Designing an antibody against ribosomal protein uL18

A phenylalanine projects from a loop of large ribosomal subunit protein uL18, marking one edge of a site that runs across the neighbouring strands. The binder modelled against this target is an antibody Fv. Every gain, loss and tie described here is a computational estimate, as is every structure, and none is measured.

Target sequence: MITQIDRKAIRMKKHKRVRKSVFGTAERPRLAVFRSLNHIYAQVINDELGVTLATASSLDAEFKAAELAGGNVEGAKKVGDLVAKRALEKGVSKVVFDRGGNIYHGRIAAVAEAAREAGLEF

Starting antibody: VH: QVQLVQSGAEVKKPGSSVKVSCKASGGSFDYYYMHWVRQAPGQGLEWIGRIYPDYDVTNYNQKFKGRATITADKSTSTAYMELSSLRSEDTAVYYCARQELRPFGYFDYWGQGTLVTVSS VL: QIQLTQSPSSLSASVGDRVTITCSASSSVFFIYWYQQKPGKAPKAWIYYTSNLESGVPSRFSGSGSGTDYTLTISSLQPEDFATYYCQQIEELPYTFGGGTKVEIK

Co-folded model of the target and the binder:
């Protein structure tokens, strides 16, 4: 009985830990994305040096000027476009995408797709 | 629900070393940076360094280079900070703090602190 | 590295007063983070992303600012707000804190 319960708990732990950790370098910085109920955030990071290379979020002045909401796909596309353009301005063209344990869907996918359309390779 | 539990207070003589532990529970140890921060009596917060346990990559404040060593054991979800060649100025409370890898992750949880007293 | 200068280093105010703490960065940052620390206790995350309150933080607290100049405001100081408040940047290593602002009730 105890062994049966332990095996079930172990399998549940394994499924929760399926997401991969990601590490950004100078050649391929990490494009990390986080969503909350009403906002979306993106950051391009060199993890080796602990340096932020580009940022964008739905709290950004340029985002607010576009009168978009951070809680939907359209707002996520804007954040993806902004972070990608800002990364390119800093000479960053290649990234590794970090979905932060989120499923590649909805707003997370929208950020990634918009960033690719703006010119980031990943 | 996430909890960082640190080892107990230590009294050390000048010239010796101390190793402080920080055990994470109630959450994944993966996907976080673990930071070490100290606070001398009556003083502010000073960043010592961090470890990214998934890749075993460390970064140190230059002030502590050569004296501080940060390690982690993923199997026990425990991070360690060792400070060598102790001086009286190293008397402080030493904190661990975790930082999520998400964009703009901050120090969301802190350990209770470990007082290290260096006296002759 | 990015230096954070907090002002004032300490203050005394009466219950009900409006209190404003400033944090100036030596170069522009995207967000500033605030921590509350009570004597003998670890710091607690208080305000993140410049203006967002952590869970359980009373609505009398607010944060604002951009670029290099940031503030934490308590609209009506309460006895439980006695603490030291620290700002932090996480733009680049070494991560740095402001010198702290100790808030005392008179």
């Amino acid at each position: 009985m105890i062994t049966q319960i332990d095996r079930k708990a172990i399998r549940m732990k394994k499924h929760k830990r399926v997401r991969k950790s990601v590490f950004g370098t100078a050649e391929r910085p990490r494009l990390a994305v986080f969503r909350s109920l009403n906002h979306i955030y993106a950051q391009v990071i060199n993890d080796e040096l602990g340096v932020t290379l580009a940022t964008a979020s739905s709290l950004d002045a340029e985002f607010k000027a576009a009168e978009l909401a951070g809680g939907n796909v359209e707002g996520a596309k804007k954040v993806g476009d902004l972070v990608a353009k800002r990364a390119l301005e800093k000479g960053v063209s290649k990234v590794v995408f970090d979905r932060g344990g989120n499923i590649y869907h909805g707003r997370i996918a929208a950020v990634a797709e918009a960033a690719r359309e703006a010119g980031l390779e990943f | 629900q996430v909890q960082l539990v640190q080892s107990g207070a230590e009294v050390k003589k000048p010239g010796s070393s101390v190793k402080v532990s920080c055990k994470a529970s109630g959450g994944s140890f993966d996907y976080y940076y673990m930071h070490w921060v100290r606070q001398a009596p009556g003083q502010g917060l000073e960043w010592i360094g961090r470890i990214y346990p998934d890749y075993d990559v460390t970064n140190y404040n230059q002030k502590f280079k050569g004296r501080a060593t940060i390690t982690a054991d993923k199997s026990t979800s425990t991070a360690y900070m060792e400070l060598s060649s102790l001086r009286s100025e190293d008397t402080a409370v030493y904190y661990c703090a975790r930082q999520e890898l998400r964009p703009f992750g901050y120090f969301d949880y802190w350990g209770q602190g470990t007082l290290v007293t260096v006296s002759s | 590295q990015i230096q954070l200068t907090q002002s004032p280093s300490s203050l005394s105010a009466s219950v009900g007063d409006r209190v404003t703490i400033t944090c100036s960065a030596s170069s522009s940052v995207f967000f500033i983070y605030w921590y509350q620390q009570k004597p003998g206790k670890a710091p607690k995350a208080w305000i993140y992303y410049t203006s967002n309150l952590e869970s359980g933080v009373p609505s009398r607290f607010s944060g604002s600012g951009s670029g290099t100049d940031y503030t934490l405001t308590i609209s009506s100081l309460q006895p439980e707000d006695f603490a030291t408040y620290y700002c932090q940047q996480i733009e680049e290593l070494p991560y740095t804190f402001g010198g702290g602002t100790k808030v005392e009730i008179k």

Antibody residues are labelled heavy or light and numbered sequentially along each chain. All other residues belong to the target. Each candidate is built on the baseline, the best design so far, and compared with it.

What happens when heavy Y31H, Y55W and N59L come together? Heavy Y31 in CDR-H1 hydrogen-bonds to the R19 backbone, while heavy Y55 and N59 in CDR-H2 bond to the backbones of S21 and E48, respectively.

Result: The candidate ranks about level, and the baseline stays. Histidine and tryptophan keep their backbone bonds, while leucine instead rests against E48 and L49. The individual effects cannot be separated.

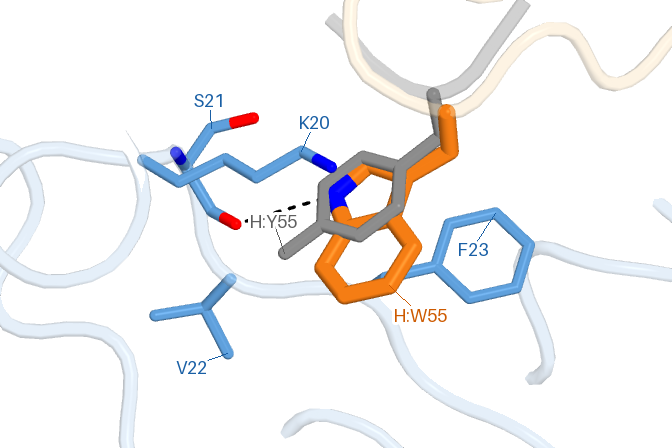
Heavy Y55W is shown with K20, S21, V22 and F23, with the old side chain gray, the new one orange and target residues blue. Each close-up shows one of several predicted models, with close polar atoms joined by dashes; the text goes by what most predictions agree on, which may be fewer bonds.

What does heavy Y55W do alone? Besides its backbone bond, the tyrosine lies against S21, V22 and F23.

Result: Predicted binding hardly changes, so the tyrosine remains. Tryptophan touches K20 and F23 and bonds to S21, apparently doing much the same job.

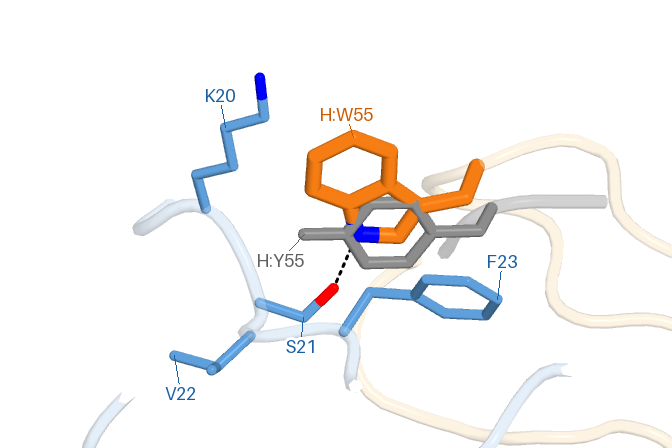
Heavy Y55W appears beside K20, S21, V22 and F23.

How does heavy N59Y fare, replacing the asparagine that bonds to the E48 backbone?

Result: It ranks lower and is dropped. Tyrosine touches L49 but loses the bond. Leucine also loses it in the earlier, neutral combination, so the ring's bulk may be part of the cost.

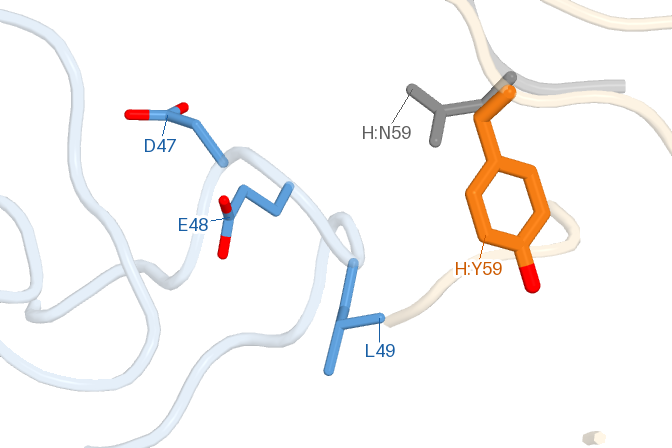
Heavy N59Y is drawn with D47, E48 and L49.

What follows from pairing heavy Y33R with heavy R102W? The CDR-H1 tyrosine bonds to D47, and the CDR-H3 arginine leans on F34.

Result: The pair is predicted to be harmless but is not adopted. The antibody shifts, with tryptophan bonding to H15 and spreading over A32, V33, F34, D98 and G100. The new arginine forms a salt bridge with D47 but sits near positive R30, a repulsion that may offset the gains.

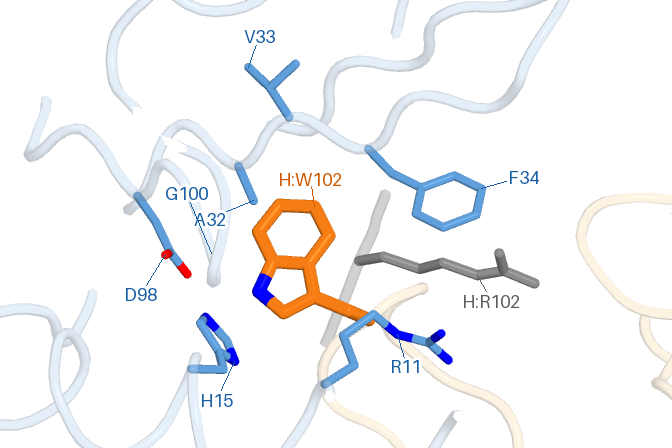
Heavy R102W is shown among target residues including H15, F34 and D98.

Does heavy G105I matter? This CDR-H3 glycine has no lasting contact with the target.

Result: Predicted affinity increases, and the candidate becomes the baseline. Isoleucine makes no lasting contact either, but the antibody resettles, bringing heavy R102 against G100 and light F30 against T52. A branched residue in place of flexible glycine may act by shaping the loop.

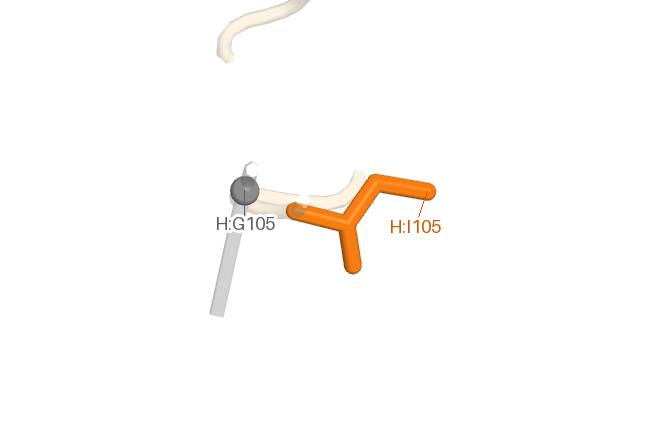
Heavy G105I is shown with no target residue close enough to draw.

What about light E92D and L93P in CDR-L3? The glutamate grazes G50 and V51, and the leucine rests on L49 and G50.

Result: The pair is predicted to be helpful, and both join the baseline. Aspartate only brushes V51, while proline stays against G50, now joined by light Y95. Heavy R50 gains a bond to the E48 backbone. Proline may steady the antibody loop, although neither substitution is tested alone.

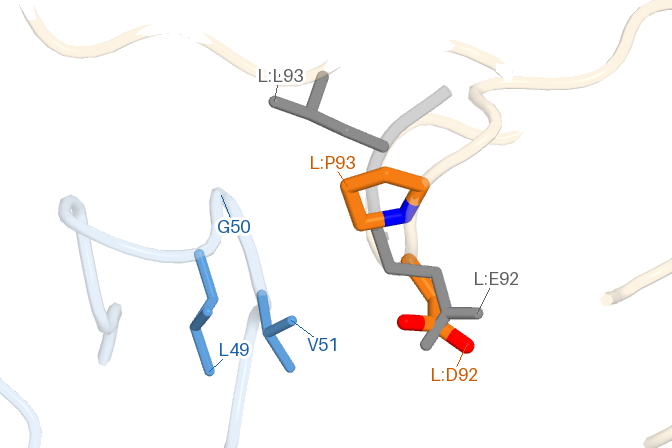
Light L93P and E92D appear with L49, G50 and V51.

How do heavy D54E and R102G affect the complex? The CDR-H2 aspartate bonds to S21, and the arginine now lies against D98 and G100.

Result: The ranking is about the same, and neither is kept. Glutamate finds no regular partner, while the glycine backbone bonds to R30 as the antibody shifts. A loss and a gain may cancel.

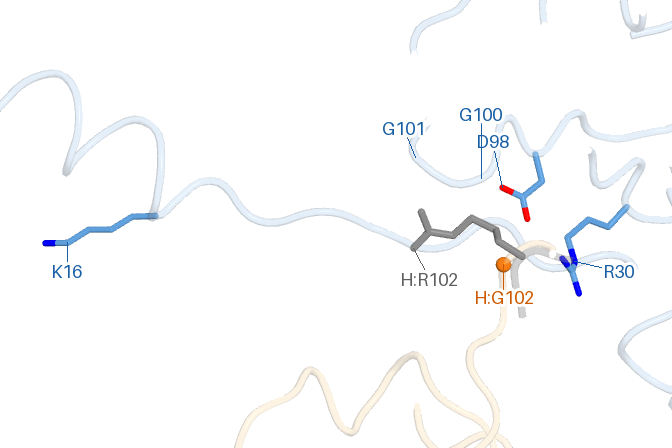
Heavy R102G is drawn with K16, R30, D98, G100 and G101.

What is the effect of heavy Y55K, where tyrosine touches F23 and bonds to the S21 backbone?

Result: Predicted affinity holds steady, leaving the baseline as it is. Lysine loses the bond but still touches F23, probably through its long hydrocarbon stem.

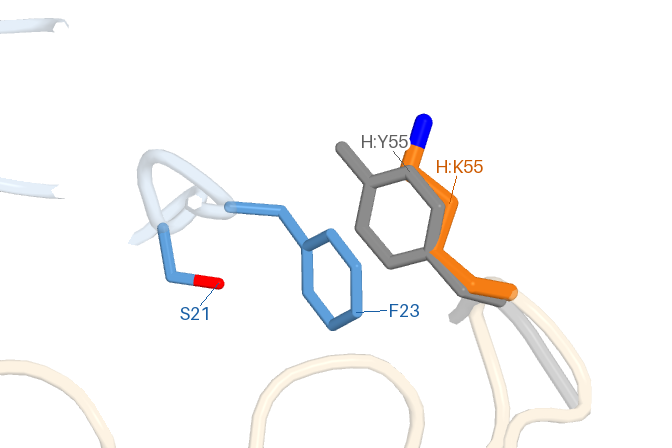
Heavy Y55K is shown beside S21 and F23.

Where do heavy D30E and light P93Q lead? The CDR-H1 aspartate has no consistent target contact, and the proline sits against G50.

Result: Predicted binding is weaker, so both are discarded. Glutamate remains unengaged. Glutamine bonds to the L49 backbone, but heavy R50 and V57 lose contact with E48. Since leucine and proline both nestle against G50, this spot may prefer a nonpolar partner, though the heavy substitution could contribute.

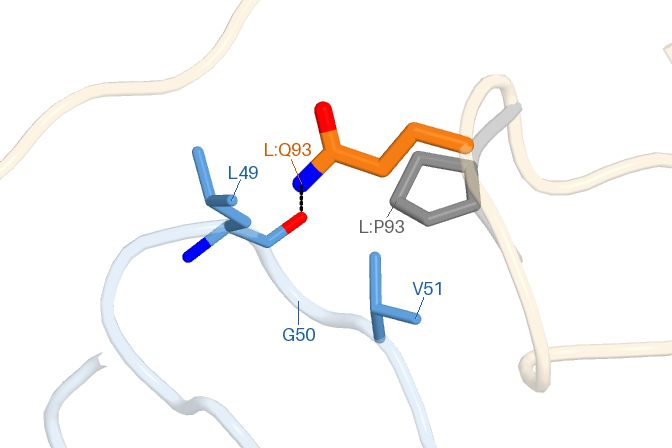
Light P93Q appears with L49, G50 and V51.

Does heavy Q99G change anything? This CDR-H3 glutamine makes no sustained contact with the target.

Result: The candidate ties with the baseline and is set aside. Glycine makes no such contact either, and the scattered changes elsewhere point in no clear direction.

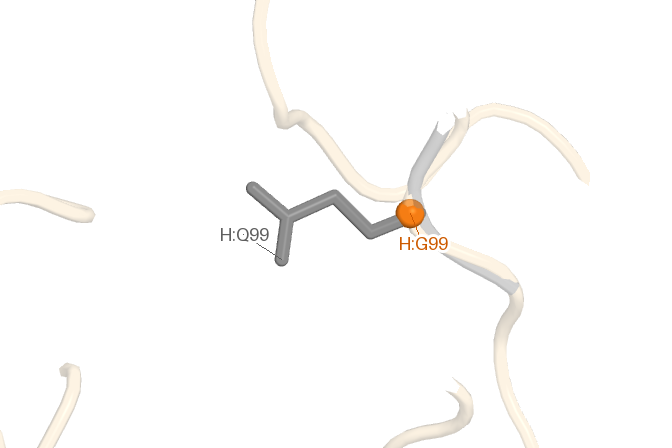
Heavy Q99G is shown without target residues, as none is near enough.

What happens with heavy Y31V, at a tyrosine that currently rests against S21?

Result: It is predicted to be harmless, and the baseline stands. Valine touches S21 too, suggesting that this contact does not need a ring.

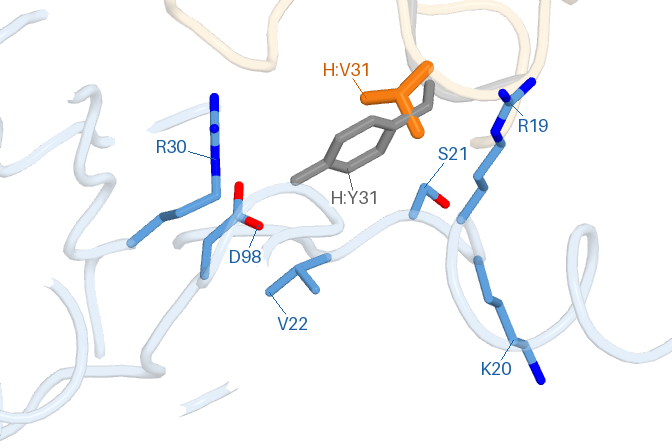
Heavy Y31V is drawn with target residues including R19, K20 and S21.

How do heavy V57T and R102S fare? The CDR-H2 valine contacts F23 and E48, and the arginine contacts D98 and G100.

Result: Predicted binding is similar, and neither is retained. Threonine only skims F23, while serine bonds to D98, perhaps compensating for the lost packing.

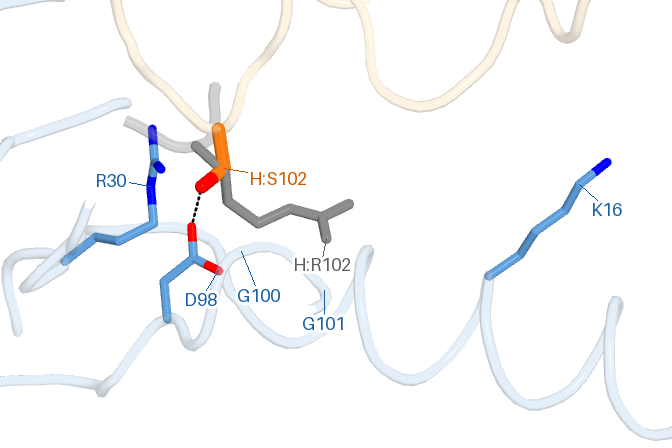
Heavy R102S appears with K16, R30, D98, G100 and G101.

What comes of combining heavy L101T, heavy R102G and light N52E? In CDR-H3, the leucine backbone bonds to R30 and the arginine touches D98 and G100. In CDR-L2, the asparagine bonds to Y41.

Result: The combination is predicted to stabilize the complex, and all three enter the baseline. The antibody shifts, glycine takes over the backbone bond to R30, threonine grazes S21, and heavy F104 meets F34. The longer glutamate bonds to both S36 and Y41 and lies against Y41. That reach is a plausible contributor, since heavy R102G also appears in a neutral pair, but no candidate isolates it.

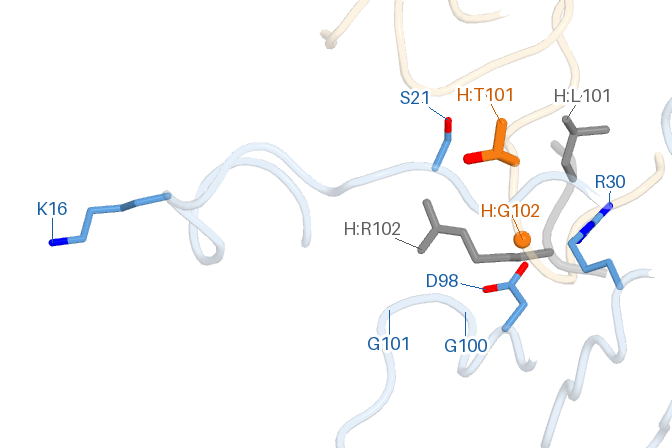
Heavy R102G and L101T are shown with target residues including S21, R30 and D98.

What does heavy Y55W do alongside heavy I105V? The tyrosine still engages S21 and F23, and the isoleucine now touches Q43.

Result: The ranking barely moves, so the baseline is unchanged. Tryptophan keeps only F23, valine scarcely reaches Q43, and heavy G102 loses its R30 bond. These thinner contacts do not explain the tie.

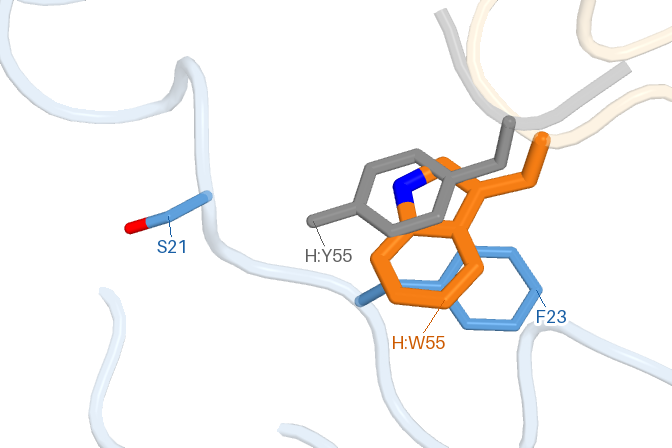
Heavy Y55W is drawn beside S21 and F23.

What if heavy Y33F removes the hydroxyl that bonds to D47?

Result: Predicted affinity is about the same, and tyrosine stays. Phenylalanine settles against F23 and D47, which may make up for the missing bond.

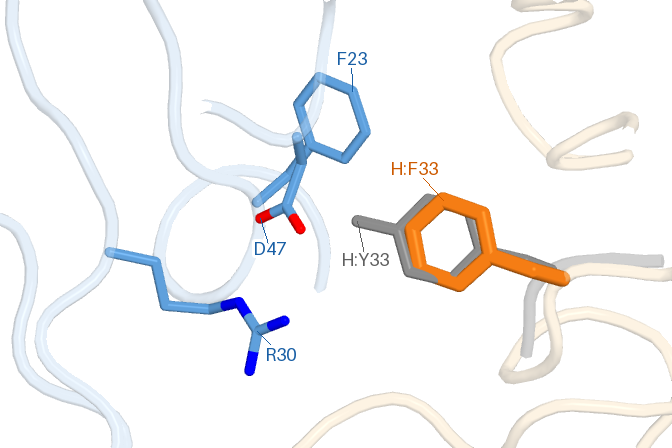
Heavy Y33F appears with F23, R30 and D47.

How does light S55Y fare, at a CDR-L2 serine with no regular target partner?

Result: It is predicted to be neutral and is not carried forward. Tyrosine bonds to the I5 backbone, but a bond to this possibly mobile end of the target may be worth little.

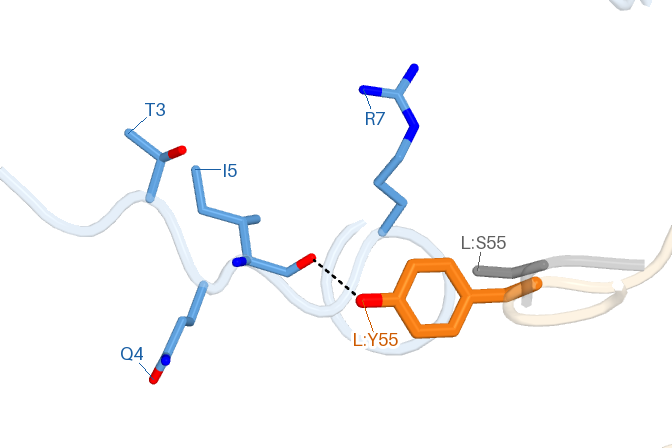
Light S55Y is shown with T3, Q4, I5 and R7.

What do heavy R50H, heavy P103M and light F30S do together? The CDR-H2 arginine bonds to the D47 backbone, the CDR-H3 proline touches V33, F34 and G100, and the CDR-L1 phenylalanine covers T52 and T55.

Result: The candidate ranks level with the baseline and does not replace it. Histidine grazes G50, methionine keeps F34, and serine bonds to T55. The antibody shifts and picks up contacts with L49, V51 and T52, possibly balancing the losses.

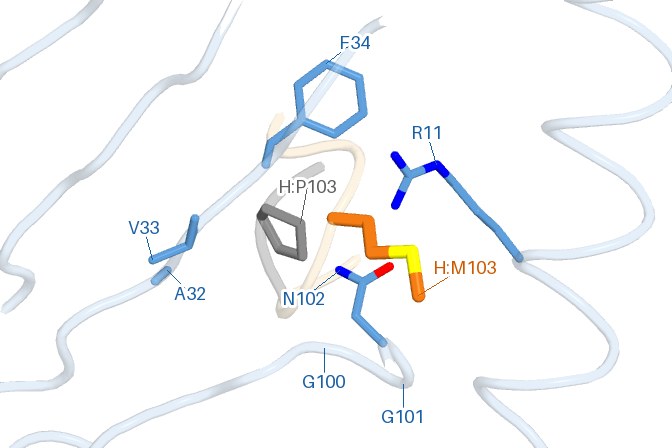
Heavy P103M is drawn with target residues including V33, F34 and G100.

The best design carries heavy L101T, R102G and G105I with light N52E, E92D and L93P. It ranks far higher than the start, and its interface is predicted with confidence.

Final antibody: VH: QVQLVQSGAEVKKPGSSVKVSCKASGGSFDYYYMHWVRQAPGQGLEWIGRIYPDYDVTNYNQKFKGRATITADKSTSTAYMELSSLRSEDTAVYYCARQETGPFIYFDYWGQGTLVTVSS VL: QIQLTQSPSSLSASVGDRVTITCSASSSVFFIYWYQQKPGKAPKAWIYYTSELESGVPSRFSGSGSGTDYTLTISSLQPEDFATYYCQQIEDPPYTFGGGTKVEIK

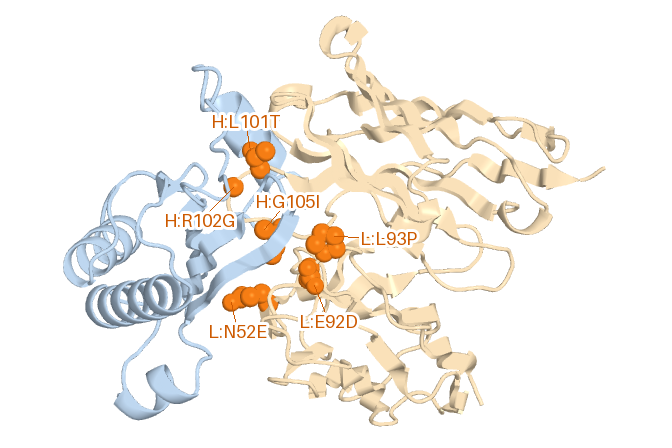
The whole final complex has the target in pale blue, the antibody in pale orange and the side chains that differ from the start as orange spheres.

What, then, does this target want? Across its strands, the predictions favor aromatic and nonpolar cover: heavy P103 and F104 and light Y48 and Y49 around F34, with light F31 over Y41 and T55. They favor a CDR-H3 with threonine at heavy 101, glycine at heavy 102 and a branched side chain at heavy 105, the only position where a lone substitution gives a predicted gain. Within combinations, they also favor light E52 reaching S36 and Y41, and light P93 resting on G50.

Around S21 and F23 the predictions are permissive, accepting several side chains at heavy 31 and 55. They argue against tyrosine at heavy 59, where asparagine bonds to the E48 backbone, and against glutamine at light 93, at least alongside heavy D30E. Extra contacts alone do not ensure stronger predicted binding, and the shape of the antibody's loops appears to matter as well.